# Mutating a helical minibinder against acylphosphatase

The starting design was an 81-residue minibinder that laid two helices against acylphosphatase from Methanosarcinales. All structures and binding outcomes here were computed, and none was checked by experiment.

Target: MKTVQIIVTGRVQGVGFRYFTVRCANDLGLCGWVRNLPDGSVETAIQGQGEKIEEMIRLLKQGPGAANVSGLEIKEIESGSEELSGFAMRF

Starting design: SPEEDARFIQYDGVADILEVAASELAELLREHPGSPRLIELQRSLERRADDVPERLLRGADVDPARAEAEQLRREVIEAAQ

Predicted complex (target, then binder):
Amino acid sequence: MKTVQIIVTGRVQGVGFRYFTVRCANDLGLCGWVRNLPDGSVETAIQGQGEKIEEMIRLLKQGPGAANVSGLEIKEIESGSEELSGFAMRF
Amino acid sequence: SPEEDARFIQYDGVADILEVAASELAELLREHPGSPRLIELQRSLERRADDVPERLLRGADVDPARAEAEQLRREVIEAAQ
Repeated sequence: MKTVQIIVTGRVQGVGFRYFTVRCANDLGLCGWVRNLPDGSVETAIQGQGEKIEEMIRLLKQGPGAANVSGLEIKEIESGSEELSGFAMRF
Repeated sequence: SPEEDARFIQYDGVADILEVAASELAELLREHPGSPRLIELQRSLERRADDVPERLLRGADVDPARAEAEQLRREVIEAAQ
């Protein structure tokens, strides 16, 4: 069980990225959340098995068709080993 | 798929309305942290913010969901007056 925080930069807001993220996470059985940040980036926390997290990262680099992902900043979170339930948007 | 992408863009627009409402309400709550009206409105927003995106992913019509989000935002604006 791993938790990673990811900041996605690029043309990633207003393009369906949050919904793309929720759908992909559900398909992979990952828990966590996704939100827009005021600086135009998207922040997500994903929790699950490392193999599924790696696949999720590949999907986030692609994004939905309207997105243009210029970068991902990935940090593994060791403290806060709270289990997340489901995958949802936060505002 | 192009169809899913187009739907997700529409859904993102509904999420934007909820995000604006949440930001406006958070500001009101910072100014009036004990207001029972604002606290109840926050609970309503939290319920709809959980429910609306999930319904859309399951294929609910976007127009009623948008109207629901717009009504919630109007309630927040009215609470500021």

On the binder's first helix, Phe8 rested against target Gly16, Tyr19, Phe20 and Arg23, while Asp12, Asp16 and Glu19 formed salt bridges with target Arg18. From the second helix, Pro53, Leu56 and Leu57 gathered around target Tyr19.

## Round 1: F8Q, Y11D, G13A, P53L

Together, F8Q, Y11D, G13A and P53L gave a better predicted binder, which became the parent. Gln8 traded the ring's broad packing for contact with target Phe20, including a hydrogen bond to its backbone. Asp11 stayed against target Tyr19 and paired with Arg23, which lost binder Glu4. Leu53 added packing against target Phe91 and a hydrogen bond from its own backbone to Tyr19. Ala13 made no lasting contact. No single mutation could be credited.

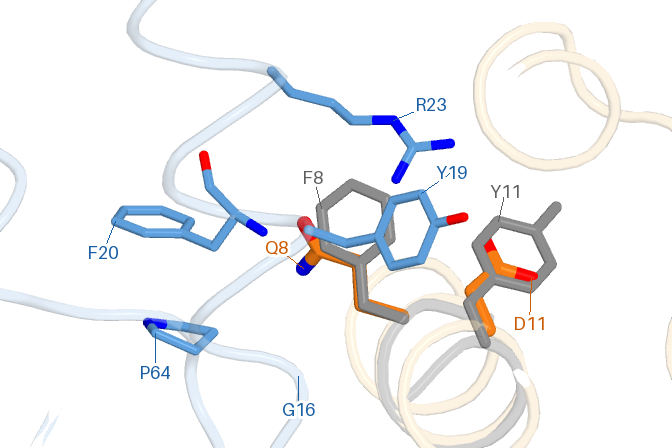
F8Q and Y11D, with old side chains gray, new ones orange, and target residues including Tyr19, Phe20 and Arg23 blue. Throughout, dashed lines are the polar contacts of just the one model drawn; the text follows the consensus of the predictions, so the two can differ.

## Round 2: D5N, D11L

D5N with D11L made a far poorer predicted binder. Asn5 lost aspartate's hydrogen bond to the target Gly65 backbone. Leu11 still touched target Tyr19 but could not pair with Arg23, and binder Gln8 left target Phe20. Either lost charge may have mattered.

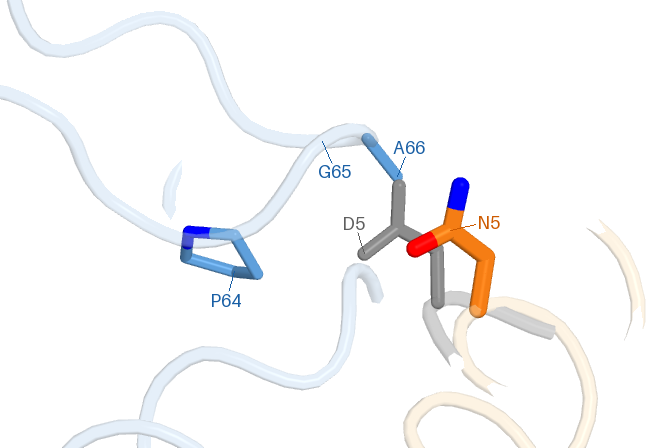
D5N beside target Pro64, Gly65 and Ala66.

## Round 3: L53M

L53M alone produced a much poorer predicted binder. Leucine had touched target Tyr19, Met89 and Phe91; methionine reached only Met89, and binder Asp11 lost its salt bridge. Branched leucine probably filled this space better than a flexible, linear chain.

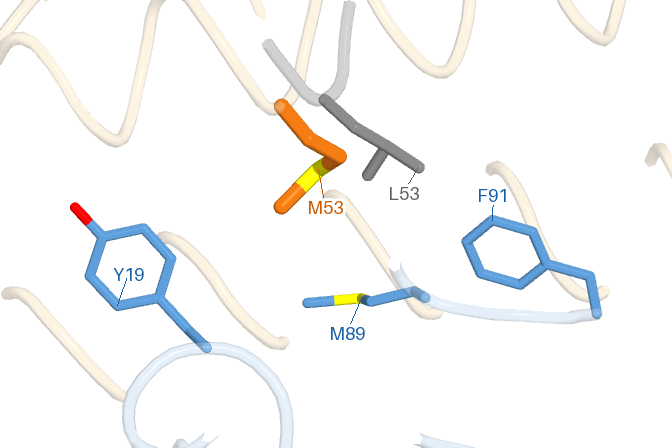
L53M among target Tyr19, Met89 and Phe91.

## Round 4: D5N, Q8Y, L53M, L57P

The variant carrying D5N, Q8Y, L53M and L57P was a far poorer predicted binder and could not be placed reliably. The parent's Leu57 had lain against target Tyr19, Val22 and Arg23. Proline there may have distorted the helix, compounding L53M.

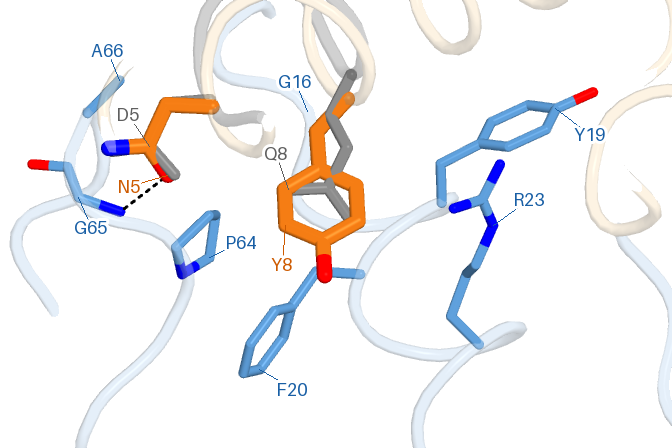
Q8Y and D5N with target Tyr19, Phe20 and Gly65.

## Round 5: D5I, I9V, A15L, L53F

Combining D5I, I9V, A15L and L53F yielded a much poorer predicted binder, with no trustworthy pose. Isoleucine could not supply Asp5's side-chain hydrogen bond, and enlarging binder positions 15 and 53 may have crowded target Met89, which both had touched.

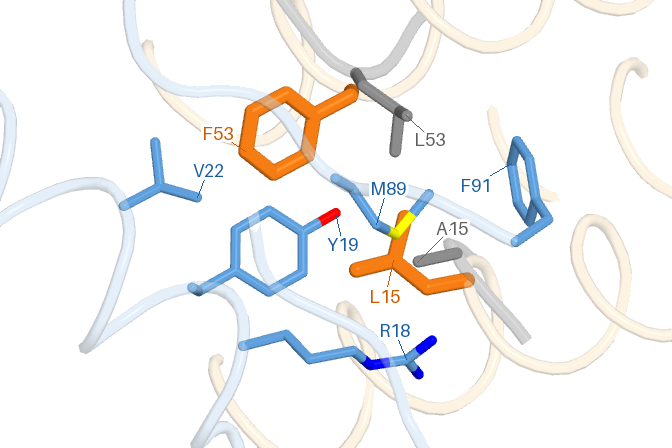
L53F and A15L near target Tyr19, Met89 and Phe91.

## Round 6: A15I, L53S

With A15I and L53S, the design was a far poorer predicted binder. Its placement was uncertain, but small, polar serine seemed ill suited to replace leucine between two target aromatic rings and a methionine.

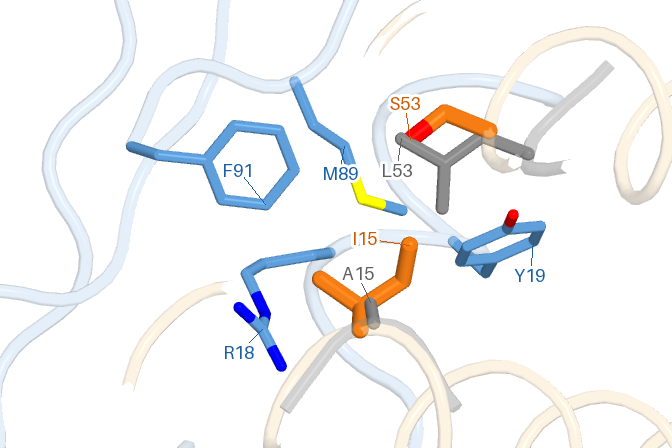
A15I and L53S with target Arg18, Tyr19, Met89 and Phe91.

## Round 7: L56H

The single mutation L56H gave a much poorer predicted binder, without a dependable pose. Leu56 had leaned on target Tyr19, and the more polar histidine presumably covered that ring less well.

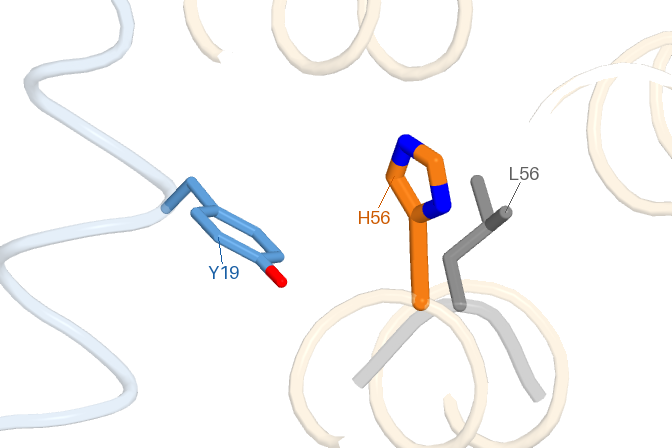
L56H beside target Tyr19.

## Round 8: I9F, D16G

I9F plus D16G resulted in a far poorer predicted binder whose docking was unresolved. Glycine removed an acidic partner of target Arg18 and may have loosened the helix, while phenylalanine may have been too bulky where Ile9 met target Val15.

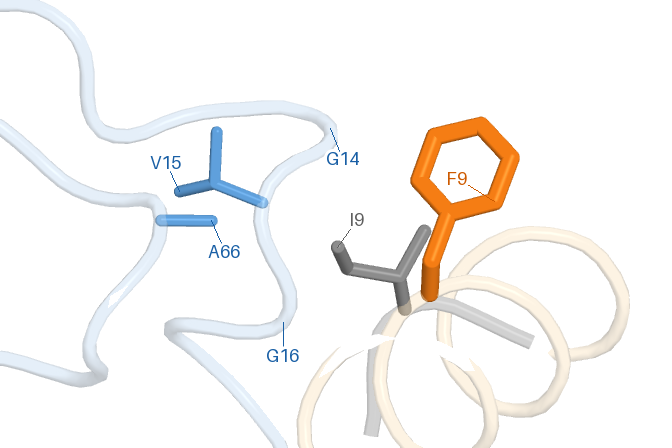
I9F, overlaid on the parent's pose, near target Gly14, Val15 and Gly16.

## Round 9: D5V, I9K, E19A, L56F

D5V, I9K, E19A and L56F made a much poorer predicted binder that sat differently. Binder positions 5, 9 and 56 lost steady contact. Where Glu19 had engaged target Arg18 and Phe91, Ala19 lay against target Tyr19 and Met89.

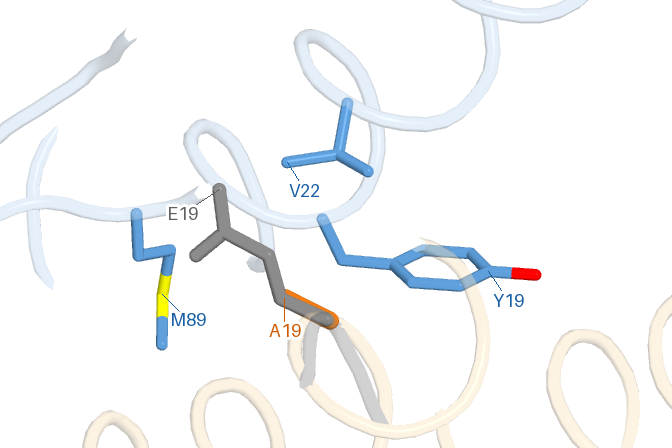
E19A, with the parent overlaid on the new pose, near target Tyr19, Val22 and Met89.

## Round 10: D12N, L53S

Pairing D12N with L53S left a far poorer predicted binder and no reliable complex. It removed both a charge facing target Arg18 and the leucine against target Tyr19, so either could have been responsible.

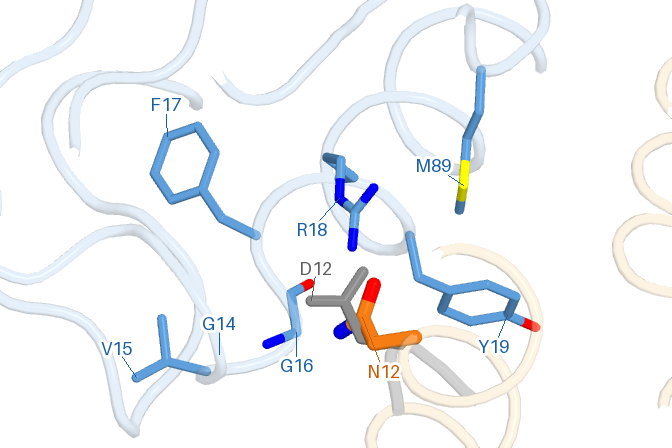
D12N beside target residues Gly14 through Tyr19.

## Round 11: D11Y

The reversion D11Y was a much poorer predicted binder than the parent. Tyrosine touched target Tyr19 and Met89 but gave up the Arg23 salt bridge, and binder Asp5 and Gln8 lost their hydrogen bonds. As in round 2, an acid appeared to suit this position better than extra hydrophobic surface.

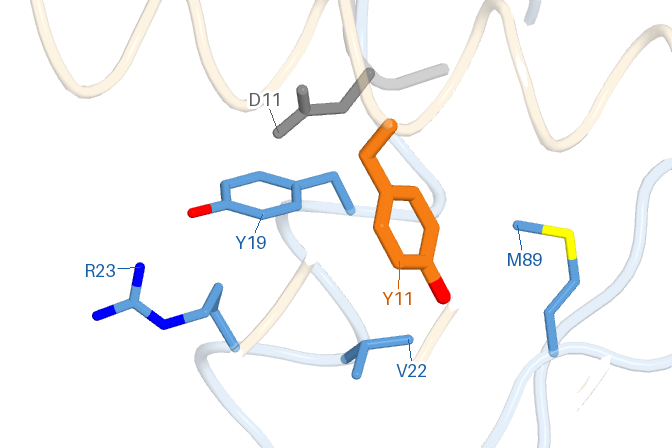
D11Y with target Tyr19, Val22, Arg23 and Met89.

## Round 12: D5N, Q8Y, D11Y, D16S

Introducing D5N, Q8Y, D11Y and D16S produced a far poorer predicted binder. Tyr8 spread across target Tyr19, Phe20 and Pro64, but three acids disappeared, and Ser16 offered target Arg18 only a hydrogen bond. Binder Leu53 and Leu56 also came off target Tyr19. The added packing apparently could not compensate.

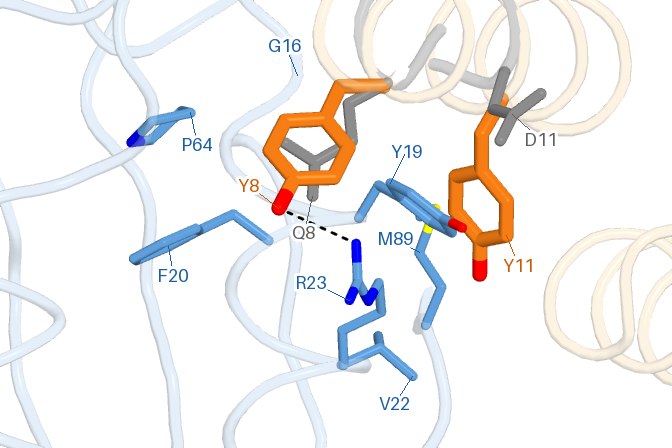
Q8Y and D11Y near target Tyr19, Phe20, Arg23 and Pro64.

## Round 13: S23H, D61P

S23H and D61P gave a better predicted binder, and both were carried forward. Unlike serine, His23 reached the target, hydrogen bonding to the Phe91 backbone. Binder position 61 had no steady contact before or after, though proline may have stiffened its loop. Their contributions were not separated.

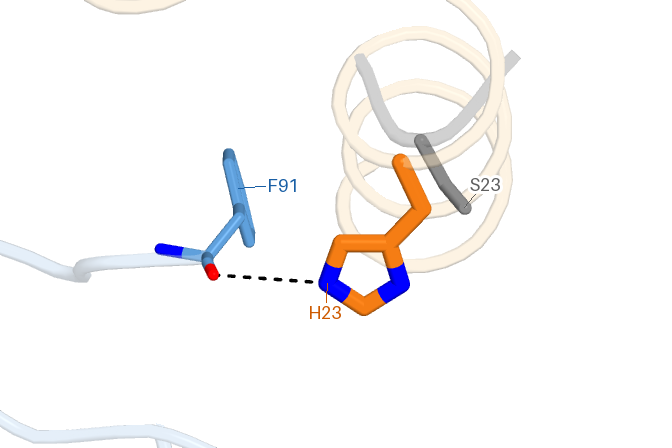
S23H beside target Phe91.

## Round 14: D12N

On the new parent, D12N alone made a far poorer predicted binder, with no credible pose. Asp12 had nestled against target Gly16 and paired with Arg18. Asparagine is nearly the same size, which pointed to a need for the carboxylate itself.

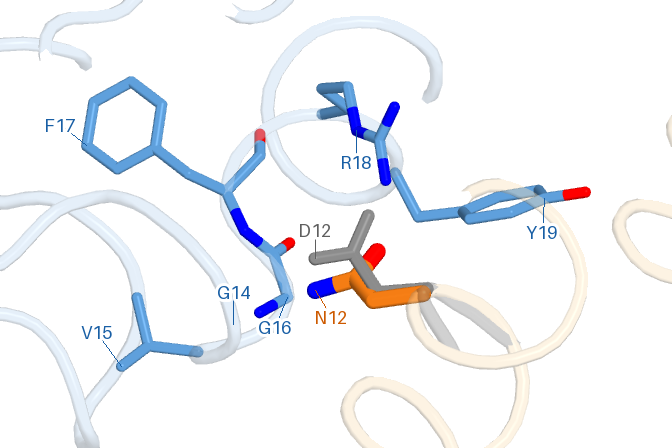
D12N, overlaid on the parent's pose, with target Gly14 through Tyr19.

## Round 15: D5T, E19P, L56W, L57Y

The D5T, E19P, L56W and L57Y variant was a much poorer predicted binder of uncertain placement. Proline removed a partner of target Arg18 and risked kinking the first helix, while two large aromatics may have overfilled the space around target Tyr19.

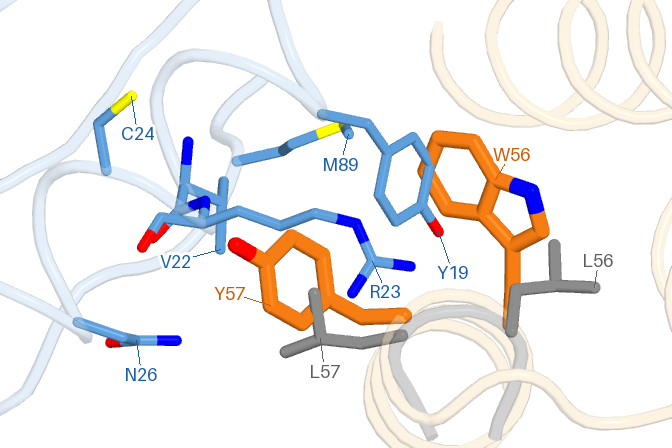
L57Y and L56W, overlaid on the parent's pose, near target Tyr19, Val22 and Arg23.

## Round 16: D5E, L53G

D5E with L53G yielded a poorer predicted binder, though by less than the earlier setbacks. Glu5 touched target Gly65 and Ala66 without aspartate's hydrogen bond, and Gly53 only grazed target Tyr19. Binder Gln8 and Ile9 lost contacts, perhaps partly offset by new packing from Asp12, Ala15 and His23.

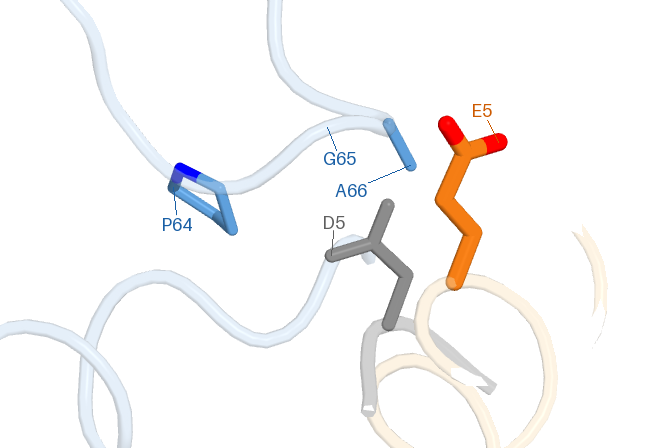
D5E beside target Pro64, Gly65 and Ala66.

## Round 17: D5K, I9S, D16Y, A22F

D5K, I9S, D16Y and A22F together made a far poorer predicted binder that could not be docked with confidence. Possible causes included losing the acids facing target Gly65 and Arg18, and crowding target Phe91 where binder Ala22 had sat.

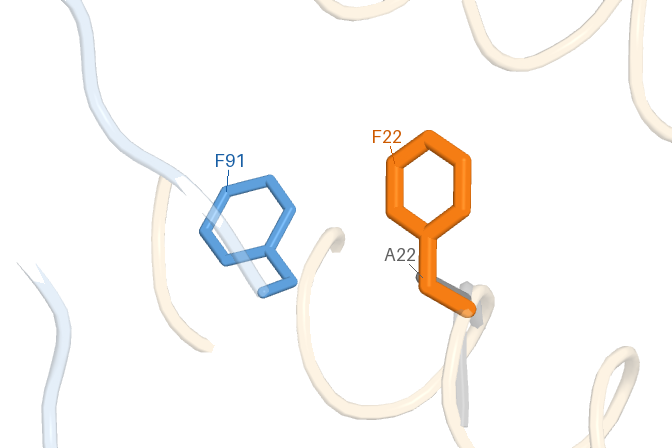
A22F, overlaid on the parent's pose, beside target Phe91.

## Round 18: Q8L

Q8L produced a better predicted binder and was kept. Leucine gave up glutamine's hydrogen bond but touched both target Tyr19 and Phe20. Binder Asp12 gained hydrogen bonds to the target Gly14 and Val15 backbones, while binder His23 lost its bond to target Phe91. A nonpolar side chain likely suited this aromatic patch.

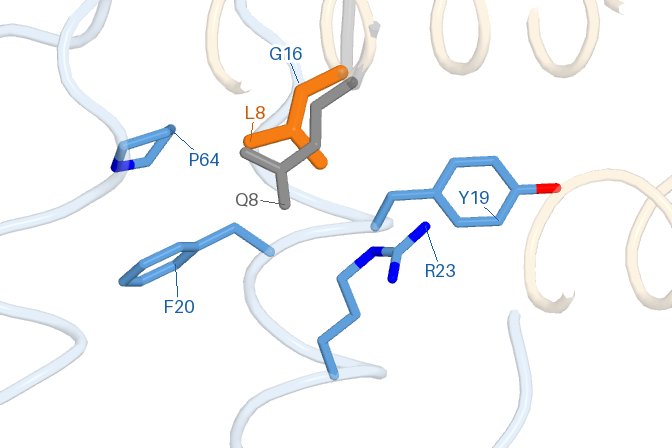
Q8L with target Gly16, Tyr19, Phe20 and Arg23.

## The final design and what the target wants

The best design came from round 18. Carrying F8L, Y11D, G13A, S23H, P53L and D61P, it was a far better predicted binder than the start, with a confidently modelled interface.

Final design: SPEEDARLIQDDAVADILEVAAHELAELLREHPGSPRLIELQRSLERRADDVLERLLRGAPVDPARAEAEQLRREVIEAAQ

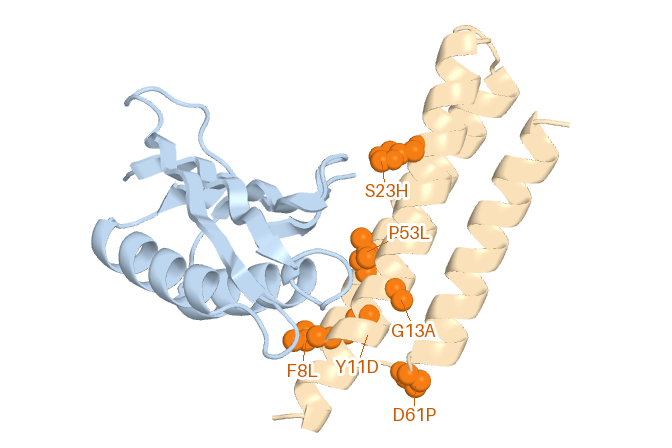
The final complex, with the target pale blue, the binder pale orange and the changed side chains as orange spheres.

The predictions favored acids at binder positions 12, 16 and 19 around target Arg18. The evidence was clearest for Asp12, which also bonded to the target backbone from Gly14 to Gly16. Binder Asp11 was preferred over tyrosine, although its salt bridge was absent from the final model. Binder Asp5 held the target Gly65 backbone but was never mutated alone.

They also favored leucines at binder positions 8, 53, 56 and 57 surrounding target Tyr19, with binder Leu18, Ala22 and Leu53 against target Phe91. The changes to avoid were neutralizing the acids and replacing the second helix's interface leucines, even with methionine at 53. Variants adding helical prolines or bulk at binder positions 15 and 22 also fared badly, though always alongside other mutations.